Changing a nanobody against a Photobacterium LprI family protein

The target is a lysozyme inhibitor LprI family protein from Photobacterium, possibly one domain of it: MTSTDHLTQTEMNQMASDSYNRSLSKMNEIYSQLMNKLDNDQTEAYGSAQSKWIEYIEAHARSVANMYKGGSIYPLIYYSELETLVFERTARLQSELDELENIGLP

The starting nanobody, numbered sequentially along its chain, is: QVQLQESGGGLVQAGGSLRLSCAASGTLSNFFAVGWYRQAPGKEREFVATIFGVSLPFYADSVKGRFTISRDNAKNTVYLQMNSLKPEDTAVYYCAVDSKLRPGKEYWGQGTQVTVSS

Modelled complex:
Amino acid sequence: MTSTDHLTQTEMNQMASDSYNRSLSKMNEIYSQLMNKLDNDQTEAYGSAQSKWIEYIEAHARSVANMYKGGSIYPLIYYSELETLVFERTARLQSELDELENIGLP
Amino acid sequence: QVQLQESGGGLVQAGGSLRLSCAASGTLSNFFAVGWYRQAPGKEREFVATIFGVSLPFYADSVKGRFTISRDNAKNTVYLQMNSLKPEDTAVYYCAVDSKLRPGKEYWGQGTQVTVSS
């Protein structure tokens, strides 16, 4: 294995994809917990919102990475942006889940 | 019009630790990567560490296992925790960011001196 600055772009891209997938799995765990606490009407509304949000972040990440279209770095930028958006969404979902769990009286 | 300010440098004995901070006047989320570089007298500037997104770090082999880069978007700050410092770590340390929407556009701090005495 090589020393300083010898990671290939392919290796860096794969690491970014892996990091994104881990963040996505964590988000999905919290999302599932939230869904389990909602009634049927709310579950349907949240499901629709979550689906639209996934479409949004893919489009947004493409817009950020588009400045590197055709370049080998494109996947690194794309997945890093996705991870950032997933992190923000996870914090929001966690906050909403915490609210539901903590609204009850002691 | 991003301005970067490094802090946390100083004089430390070999084996010691320092934590560098890079505070940005703009929002760090506008940049896909934030990195640390260093330059010793008479040598070329060299890569130390970078962080992509929220949690994806890369390190130069010479610092791997000793240095840790982290990012706190709420404080708009990137940190470099430097442990087990060696005299060869002596350099001016710079933080730098790469623009998301302007390929090749980089913004650099003015640097902070780290001196490791034996």

All structures and effects described here come from computation, not from experiment.

What does p.Leu56Ile, in the binder's CDR2 loop, do? The predicted effect is positive, and this mutant becomes the template, the design on which further changes are made. Leu56 rests against target Met15 and Ala16, whereas Ile56 reaches target Ala16, Ser19, Ser80 and Glu83. Binder Phe52 also gains contact with target Ile77, and binder Phe58 with target Leu76. Leucine and isoleucine are equal in size, so shape is the likely reason.

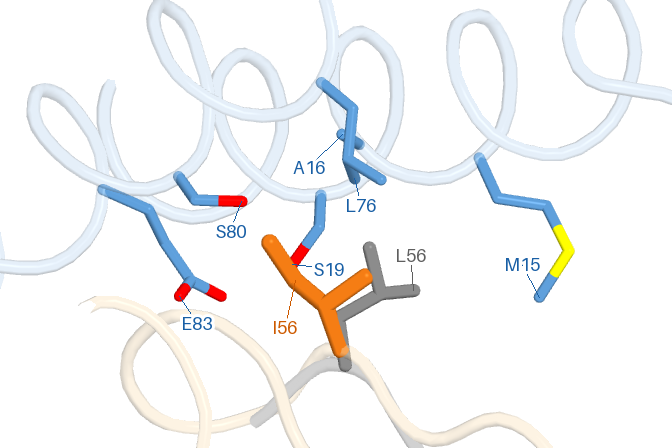
The p.Leu56Ile change, with the old side chain gray, the new one orange and target residues, including Met15, Ala16, Ser19 and Glu83, blue. The close-ups each come from a single predicted structure, whose polar contacts are dashed; the discussion ignores those that don't recur across predictions.

How does reversing a CDR3 charge with p.Arg102Glu fare? It ranks about the same, and the template stays. Both arginine and glutamate only graze target Met67, which suggests that charge here matters little to the interface.

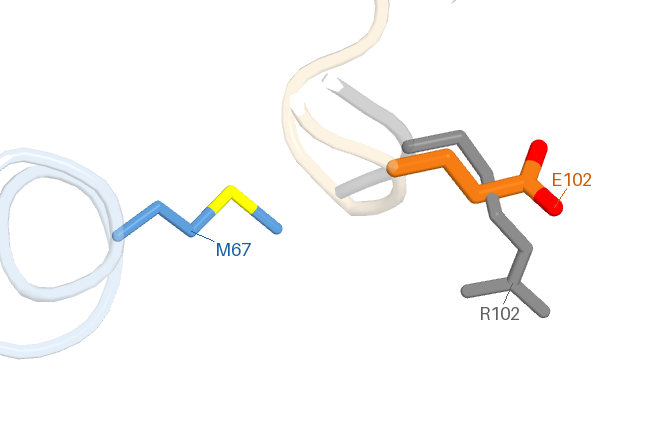
The p.Arg102Glu change beside target Met67.

What follows from p.Ile56Val + p.Tyr59Asn in CDR2? The mutant ranks far lower and is dropped. In the template, Ile56 lies against the target's helices while Tyr59 just brushes target Thr4. The mutant cannot be placed reliably on the target, so its contacts offer no explanation, and neither change can be singled out.

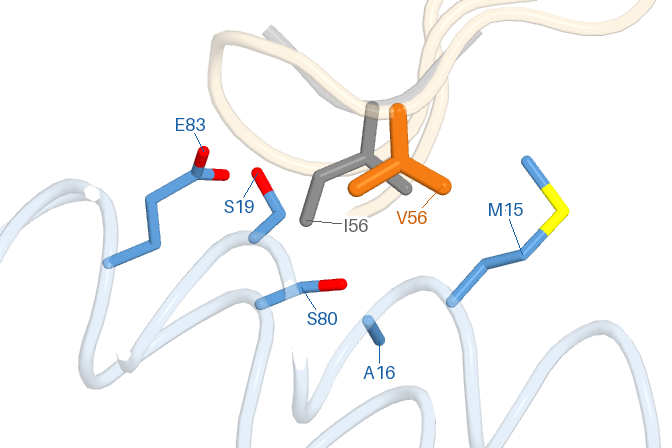
The p.Ile56Val change with target Met15, Ala16, Ser19, Ser80 and Glu83.

What if CDR1 and CDR2 change together, in p.Val34Leu + p.Ser55Thr + p.Ile56Leu? The predicted effect is neutral, so the template is retained. Binder residue 34 has no steady target contact in either form. Thr55 keeps serine's hydrogen bonds to target Glu83 but not to target Ser19, and Leu56 returns to target Met15 and Ala16. Since leucine alone ranks below isoleucine, the other changes may compensate.

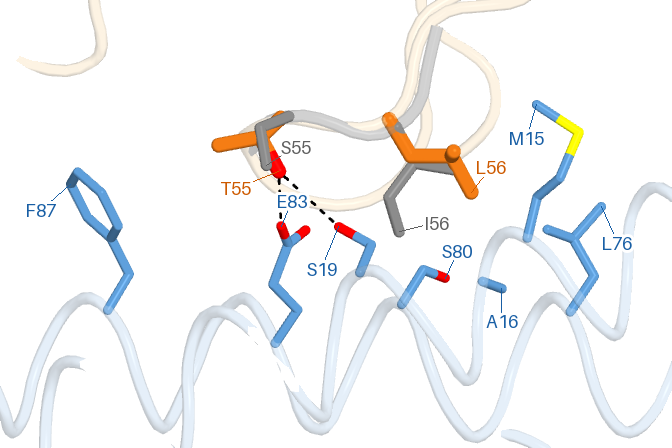
The p.Ser55Thr + p.Ile56Leu changes near target Met15, Ala16, Ser19 and Glu83.

Where does the CDR2 pair p.Ile56Tyr + p.Phe58Leu rank? It comes out about level with the template and is not kept. Tyr56 lies on target Met15 and Ser19, while the smaller Leu58 holds target Leu7 and Met15 but releases Met12 and Leu76. The binder shifts, losing the Ser55 backbone hydrogen bond to target Glu83 but bringing its Phe32 against target Ile73 and Leu76. Gains and losses may cancel.

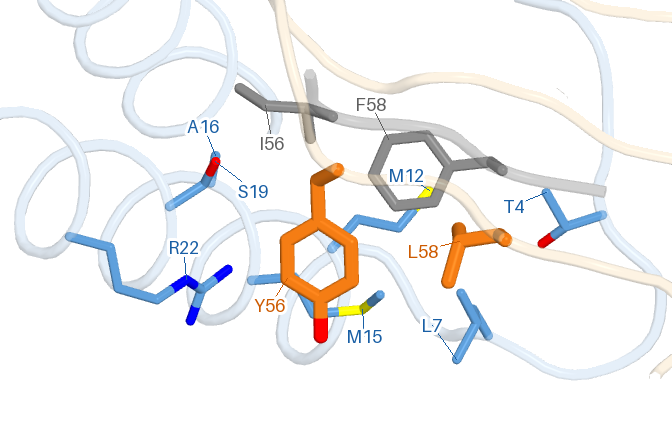
The p.Ile56Tyr + p.Phe58Leu changes near target Leu7, Met12, Met15 and Ser19.

What is the effect of p.Ser55Thr + p.Pro57Thr, also in CDR2? The pair is expected to enhance affinity and becomes the template. Thr55 gives up the hydrogen bond to target Ser19, keeps those to target Glu83 and, with its extra methyl group, now meets target Phe87. Binder residue 57 only skims target Met15 before and after. Added packing or a freer backbone could be responsible, but neither change is tested alone.

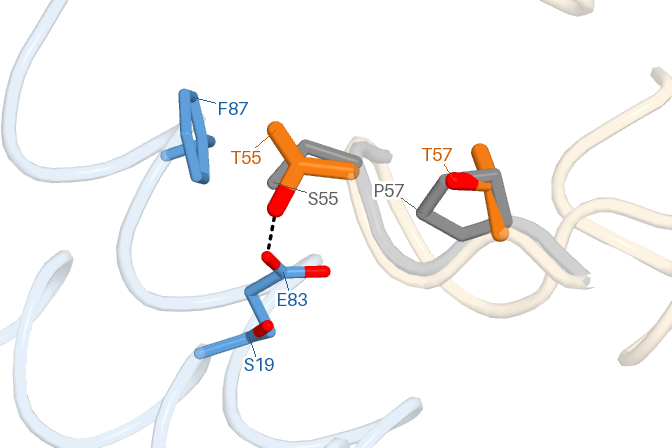
The p.Ser55Thr + p.Pro57Thr changes with target Ser19, Glu83 and Phe87.

How does p.Ile56Val behave on its own? It ranks lower, so Ile56 stays. Valine keeps target Ala16 but no longer reaches target Ser19, Ser80 or Glu83, and the binder's framework Asp61 loses a hydrogen bond to target His6. Both side chains branch next to the backbone, so isoleucine's advantage apparently depends on length as well as branching.

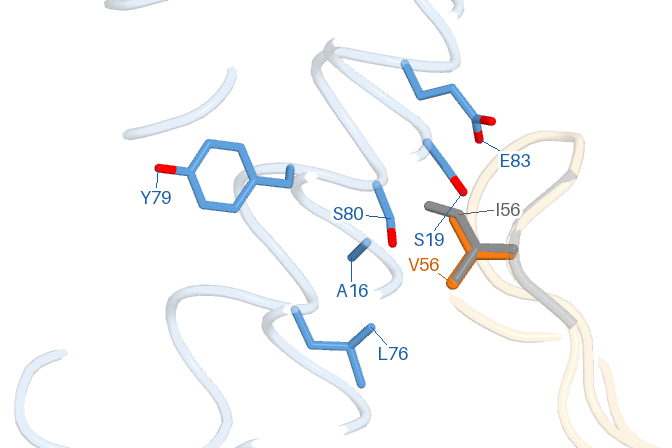
The p.Ile56Val change near target Ala16, Ser19, Ser80 and Glu83.

What comes of p.Leu101Phe in CDR3? Predicted affinity is essentially unchanged, and so the template stands. Leucine scarcely reaches target Met67, whereas phenylalanine settles against it, and binder Lys100 gains contact with target Val64. Extra contact does not necessarily raise a design's rank.

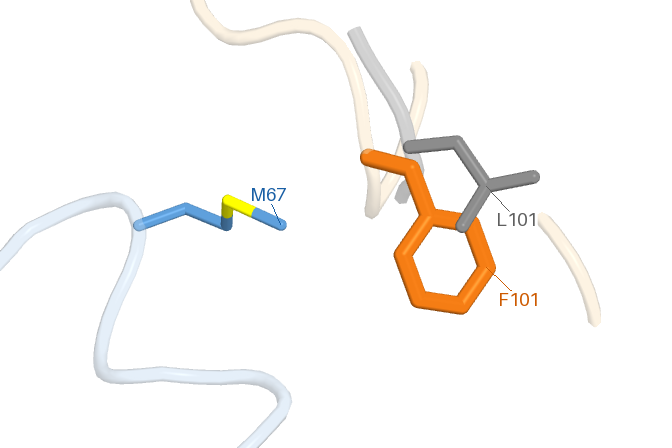
The p.Leu101Phe change beside target Met67.

Further along CDR3, what does p.Pro103Met do? The predicted effect is strongly negative, and the mutant is discarded. Proline lies against both target Met67 and Tyr68, but methionine keeps only Met67. Binder Phe52 and Phe58 also lose target Ile77 and Leu76, respectively. The loss of Tyr68, together with looser CDR2 packing, may explain the drop.

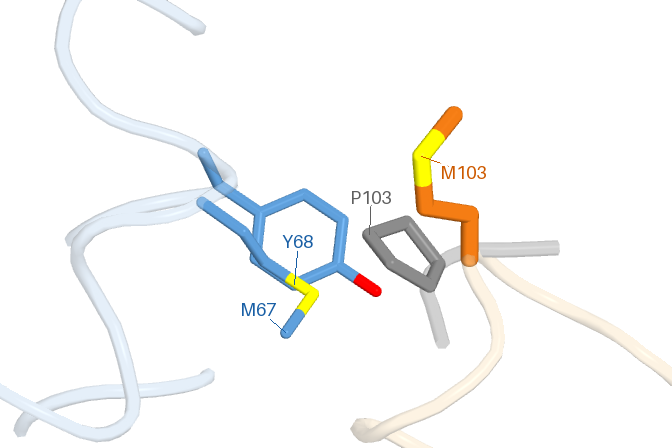
The p.Pro103Met change with target Met67 and Tyr68.

How is p.Phe52Tyr in CDR2 received? It makes no appreciable difference to the ranking and is not adopted. Either ring sits on target Leu76 and Ile77, and the added hydroxyl seems neither to find a partner nor to get in the way.

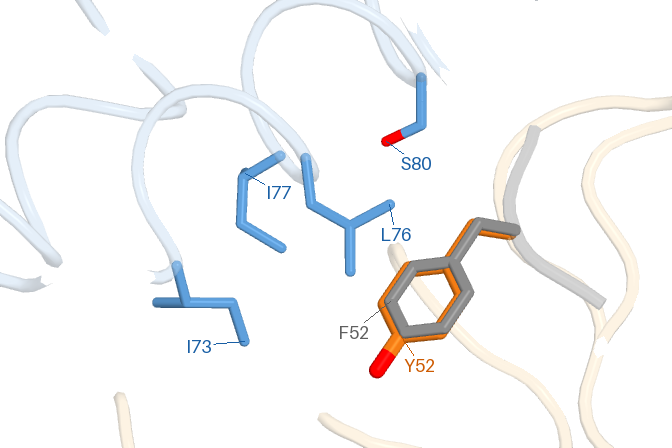
The p.Phe52Tyr change with target Ile73, Leu76, Ile77 and Ser80.

What about p.Phe31Tyr + p.Thr55Ser + p.Ile56Leu? This combination is expected to reduce affinity and is set aside. Binder residue 31, in CDR1, makes no lasting contact either way. Ser55 regains target Ser19 but loses target Phe87 and the backbone hydrogen bond to target Glu83. Leu56 moves back to target Met15 and Ala16, and binder Phe52 and Phe58 lose the packing gained with isoleucine. The CDR2 reversions plausibly outweigh gains elsewhere, such as a backbone hydrogen bond from binder Ser99 to target Tyr68.

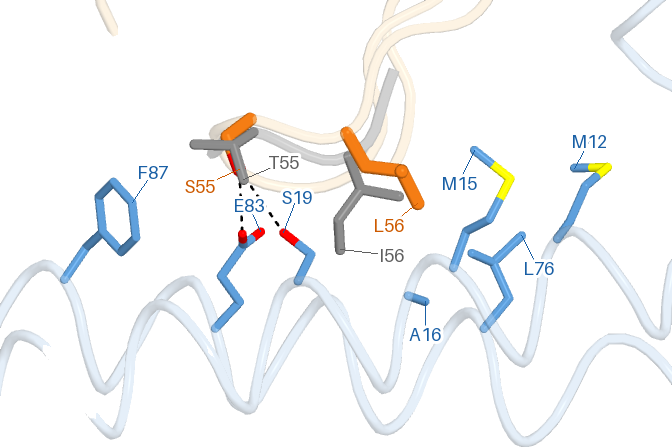
The p.Thr55Ser + p.Ile56Leu changes near target Met15, Ser19, Glu83 and Phe87.

What happens with p.Phe52Gly? The mutant ranks far lower, and the template keeps phenylalanine. Without a side chain, binder residue 52 leaves target Leu76 and Ile77 and only brushes target Ser80 and Glu83. Since tyrosine is tolerated, this hydrophobic patch probably needs a bulky group to cover it, though glycine may also loosen the loop.

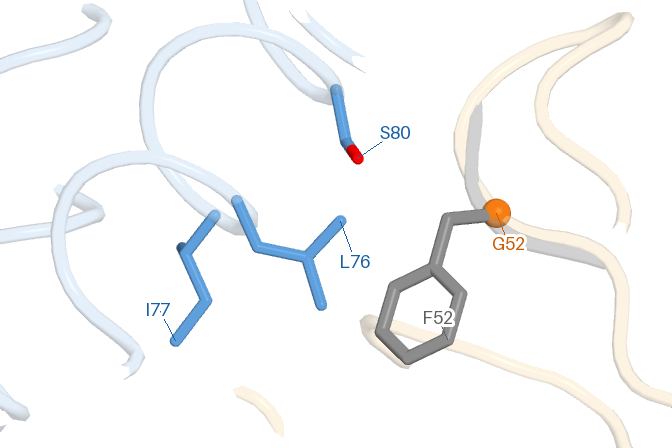
The p.Phe52Gly change with target Leu76, Ile77 and Ser80.

How does p.Pro103Lys compare with the template? It ranks higher and takes over as the template. Like proline, lysine lies against target Met67 and Tyr68. Binder Gly104 gains a backbone hydrogen bond to target Tyr68 and binder Lys100 meets target Val64, although binder Phe52 loses target Ile77. Methionine is also long and flexible yet ranks far lower, so engaging Tyr68 is a likelier explanation than simply removing proline.

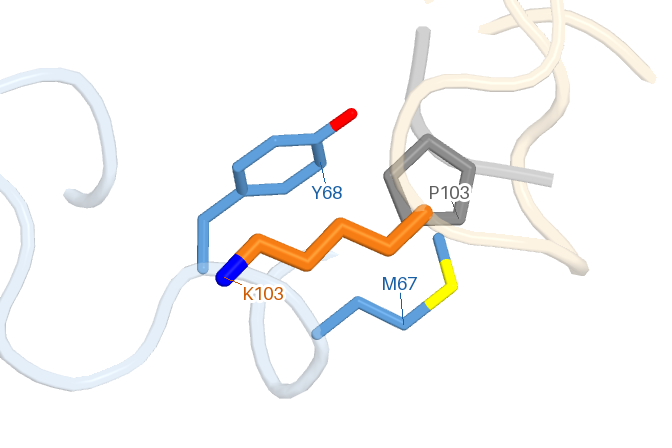
The p.Pro103Lys change with target Met67 and Tyr68.

What results from p.Val34Leu + p.Leu101Val + p.Arg102Val, spanning CDR1 and CDR3? The predicted effect is positive, and all three changes enter the template. Their own contacts do not explain it: binder residue 34 still has no steady partner, and residues 101 and 102 still only graze target Met67. Elsewhere, binder Val54 gains target Thr84, and binder Asp61 no longer sits near the like charge of target Asp5, so the benefit may be indirect.

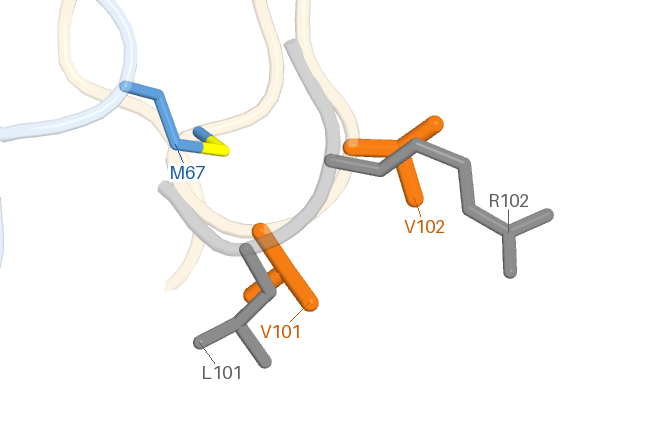
The p.Leu101Val + p.Arg102Val changes beside target Met67.

What does p.Lys100Pro in CDR3 bring? It is expected to reduce affinity sharply and is not carried forward. Lysine lies along target Val64 and forms a salt bridge with target Glu81, while proline barely reaches target Val64 and Met67. A new salt bridge between binder Lys64 and target Asp5 does not rescue the mutant. Losing the Glu81 pairing is the likely cost, though proline may also distort the loop.

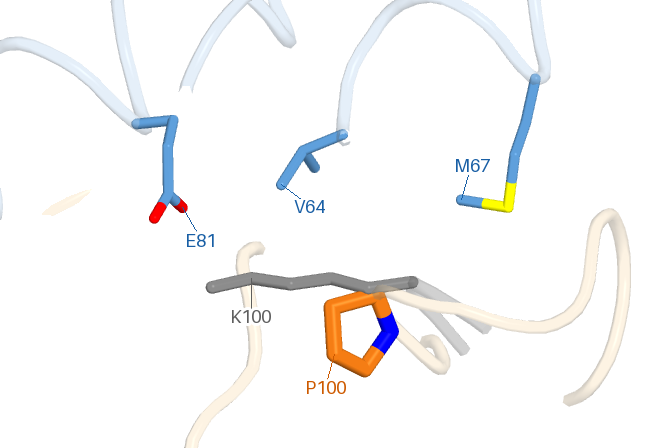
The p.Lys100Pro change with target Val64, Met67 and Glu81.

How does p.Phe32Leu + p.Phe58Leu + p.Tyr59Glu, across CDR1 and CDR2, turn out? It ranks far lower, leaving the template in place. Leu32 still touches target Tyr68 and Ile77, Leu58 keeps target Leu7 and Met12 but loses Met15 and Leu76, and binder residue 59 has no steady contact either way. The hydrogen bond from binder Gly104 to target Tyr68 disappears, though binder Ser29 gains one to target Glu88. Smaller side chains may cover the surface less well, but Leu58 also appears in a neutral mutant, and no single change can be blamed.

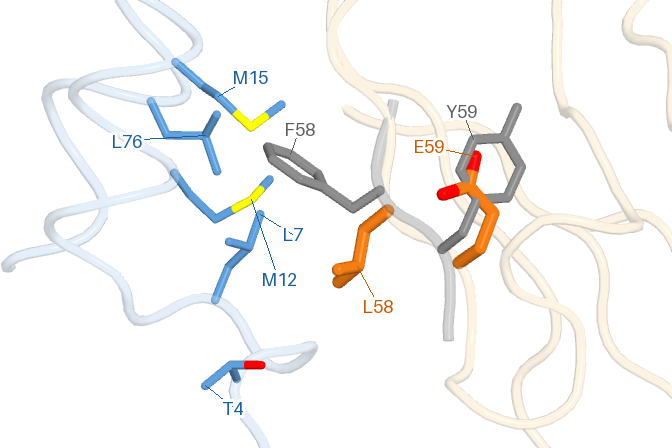
The p.Phe58Leu + p.Tyr59Glu changes with target Thr4, Leu7, Met12, Met15 and Leu76.

The best design overall carries p.Val34Leu + p.Ser55Thr + p.Leu56Ile + p.Pro57Thr + p.Leu101Val + p.Arg102Val + p.Pro103Lys. It ranks far higher than the start, and its interface is predicted with confidence. Its sequence is: QVQLQESGGGLVQAGGSLRLSCAASGTLSNFFALGWYRQAPGKEREFVATIFGVTITFYADSVKGRFTISRDNAKNTVYLQMNSLKPEDTAVYYCAVDSKVVKGKEYWGQGTQVTVSS

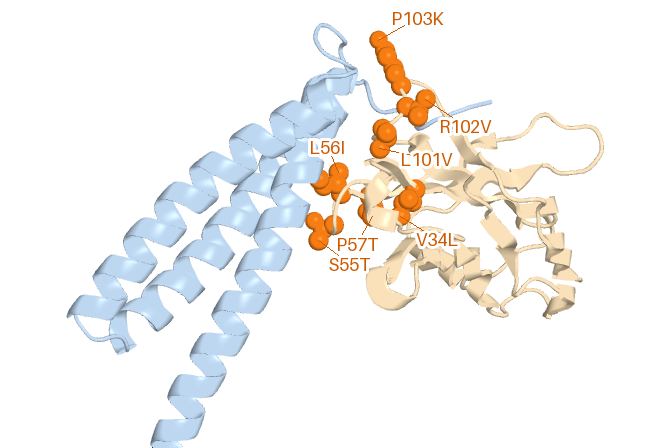
The whole final complex, with the target pale blue, the binder pale orange and side chains that differ from the start as orange spheres.

The predictions favor a binder whose CDR2 fits closely against the target's helices. That means an aromatic ring at binder position 52 over target Leu76, and isoleucine at 56 reaching target Ala16, Ser19, Ser80 and Glu83. The best design also has Val54 and Thr55 hydrogen bonding to target Glu83 and resting on target Phe87, Phe58 covering target Leu7, Met12, Met15 and Leu76, and Phe32 on target Tyr68 and Ile77, though none of these is tested alone. In CDR3, the predictions favor lysine at 100 to pair with target Glu81, and lysine at 103 to lie on target Met67 and Tyr68 and hydrogen bond to the Met67 backbone.

They disfavor glycine at binder position 52, valine or leucine in place of Ile56, proline at 100, methionine at 103, and the joint change to Leu32, Leu58 and Glu59. A hydroxyl on the ring at 52, a larger side chain at 101 or a reversed charge at 102 is expected to bring little.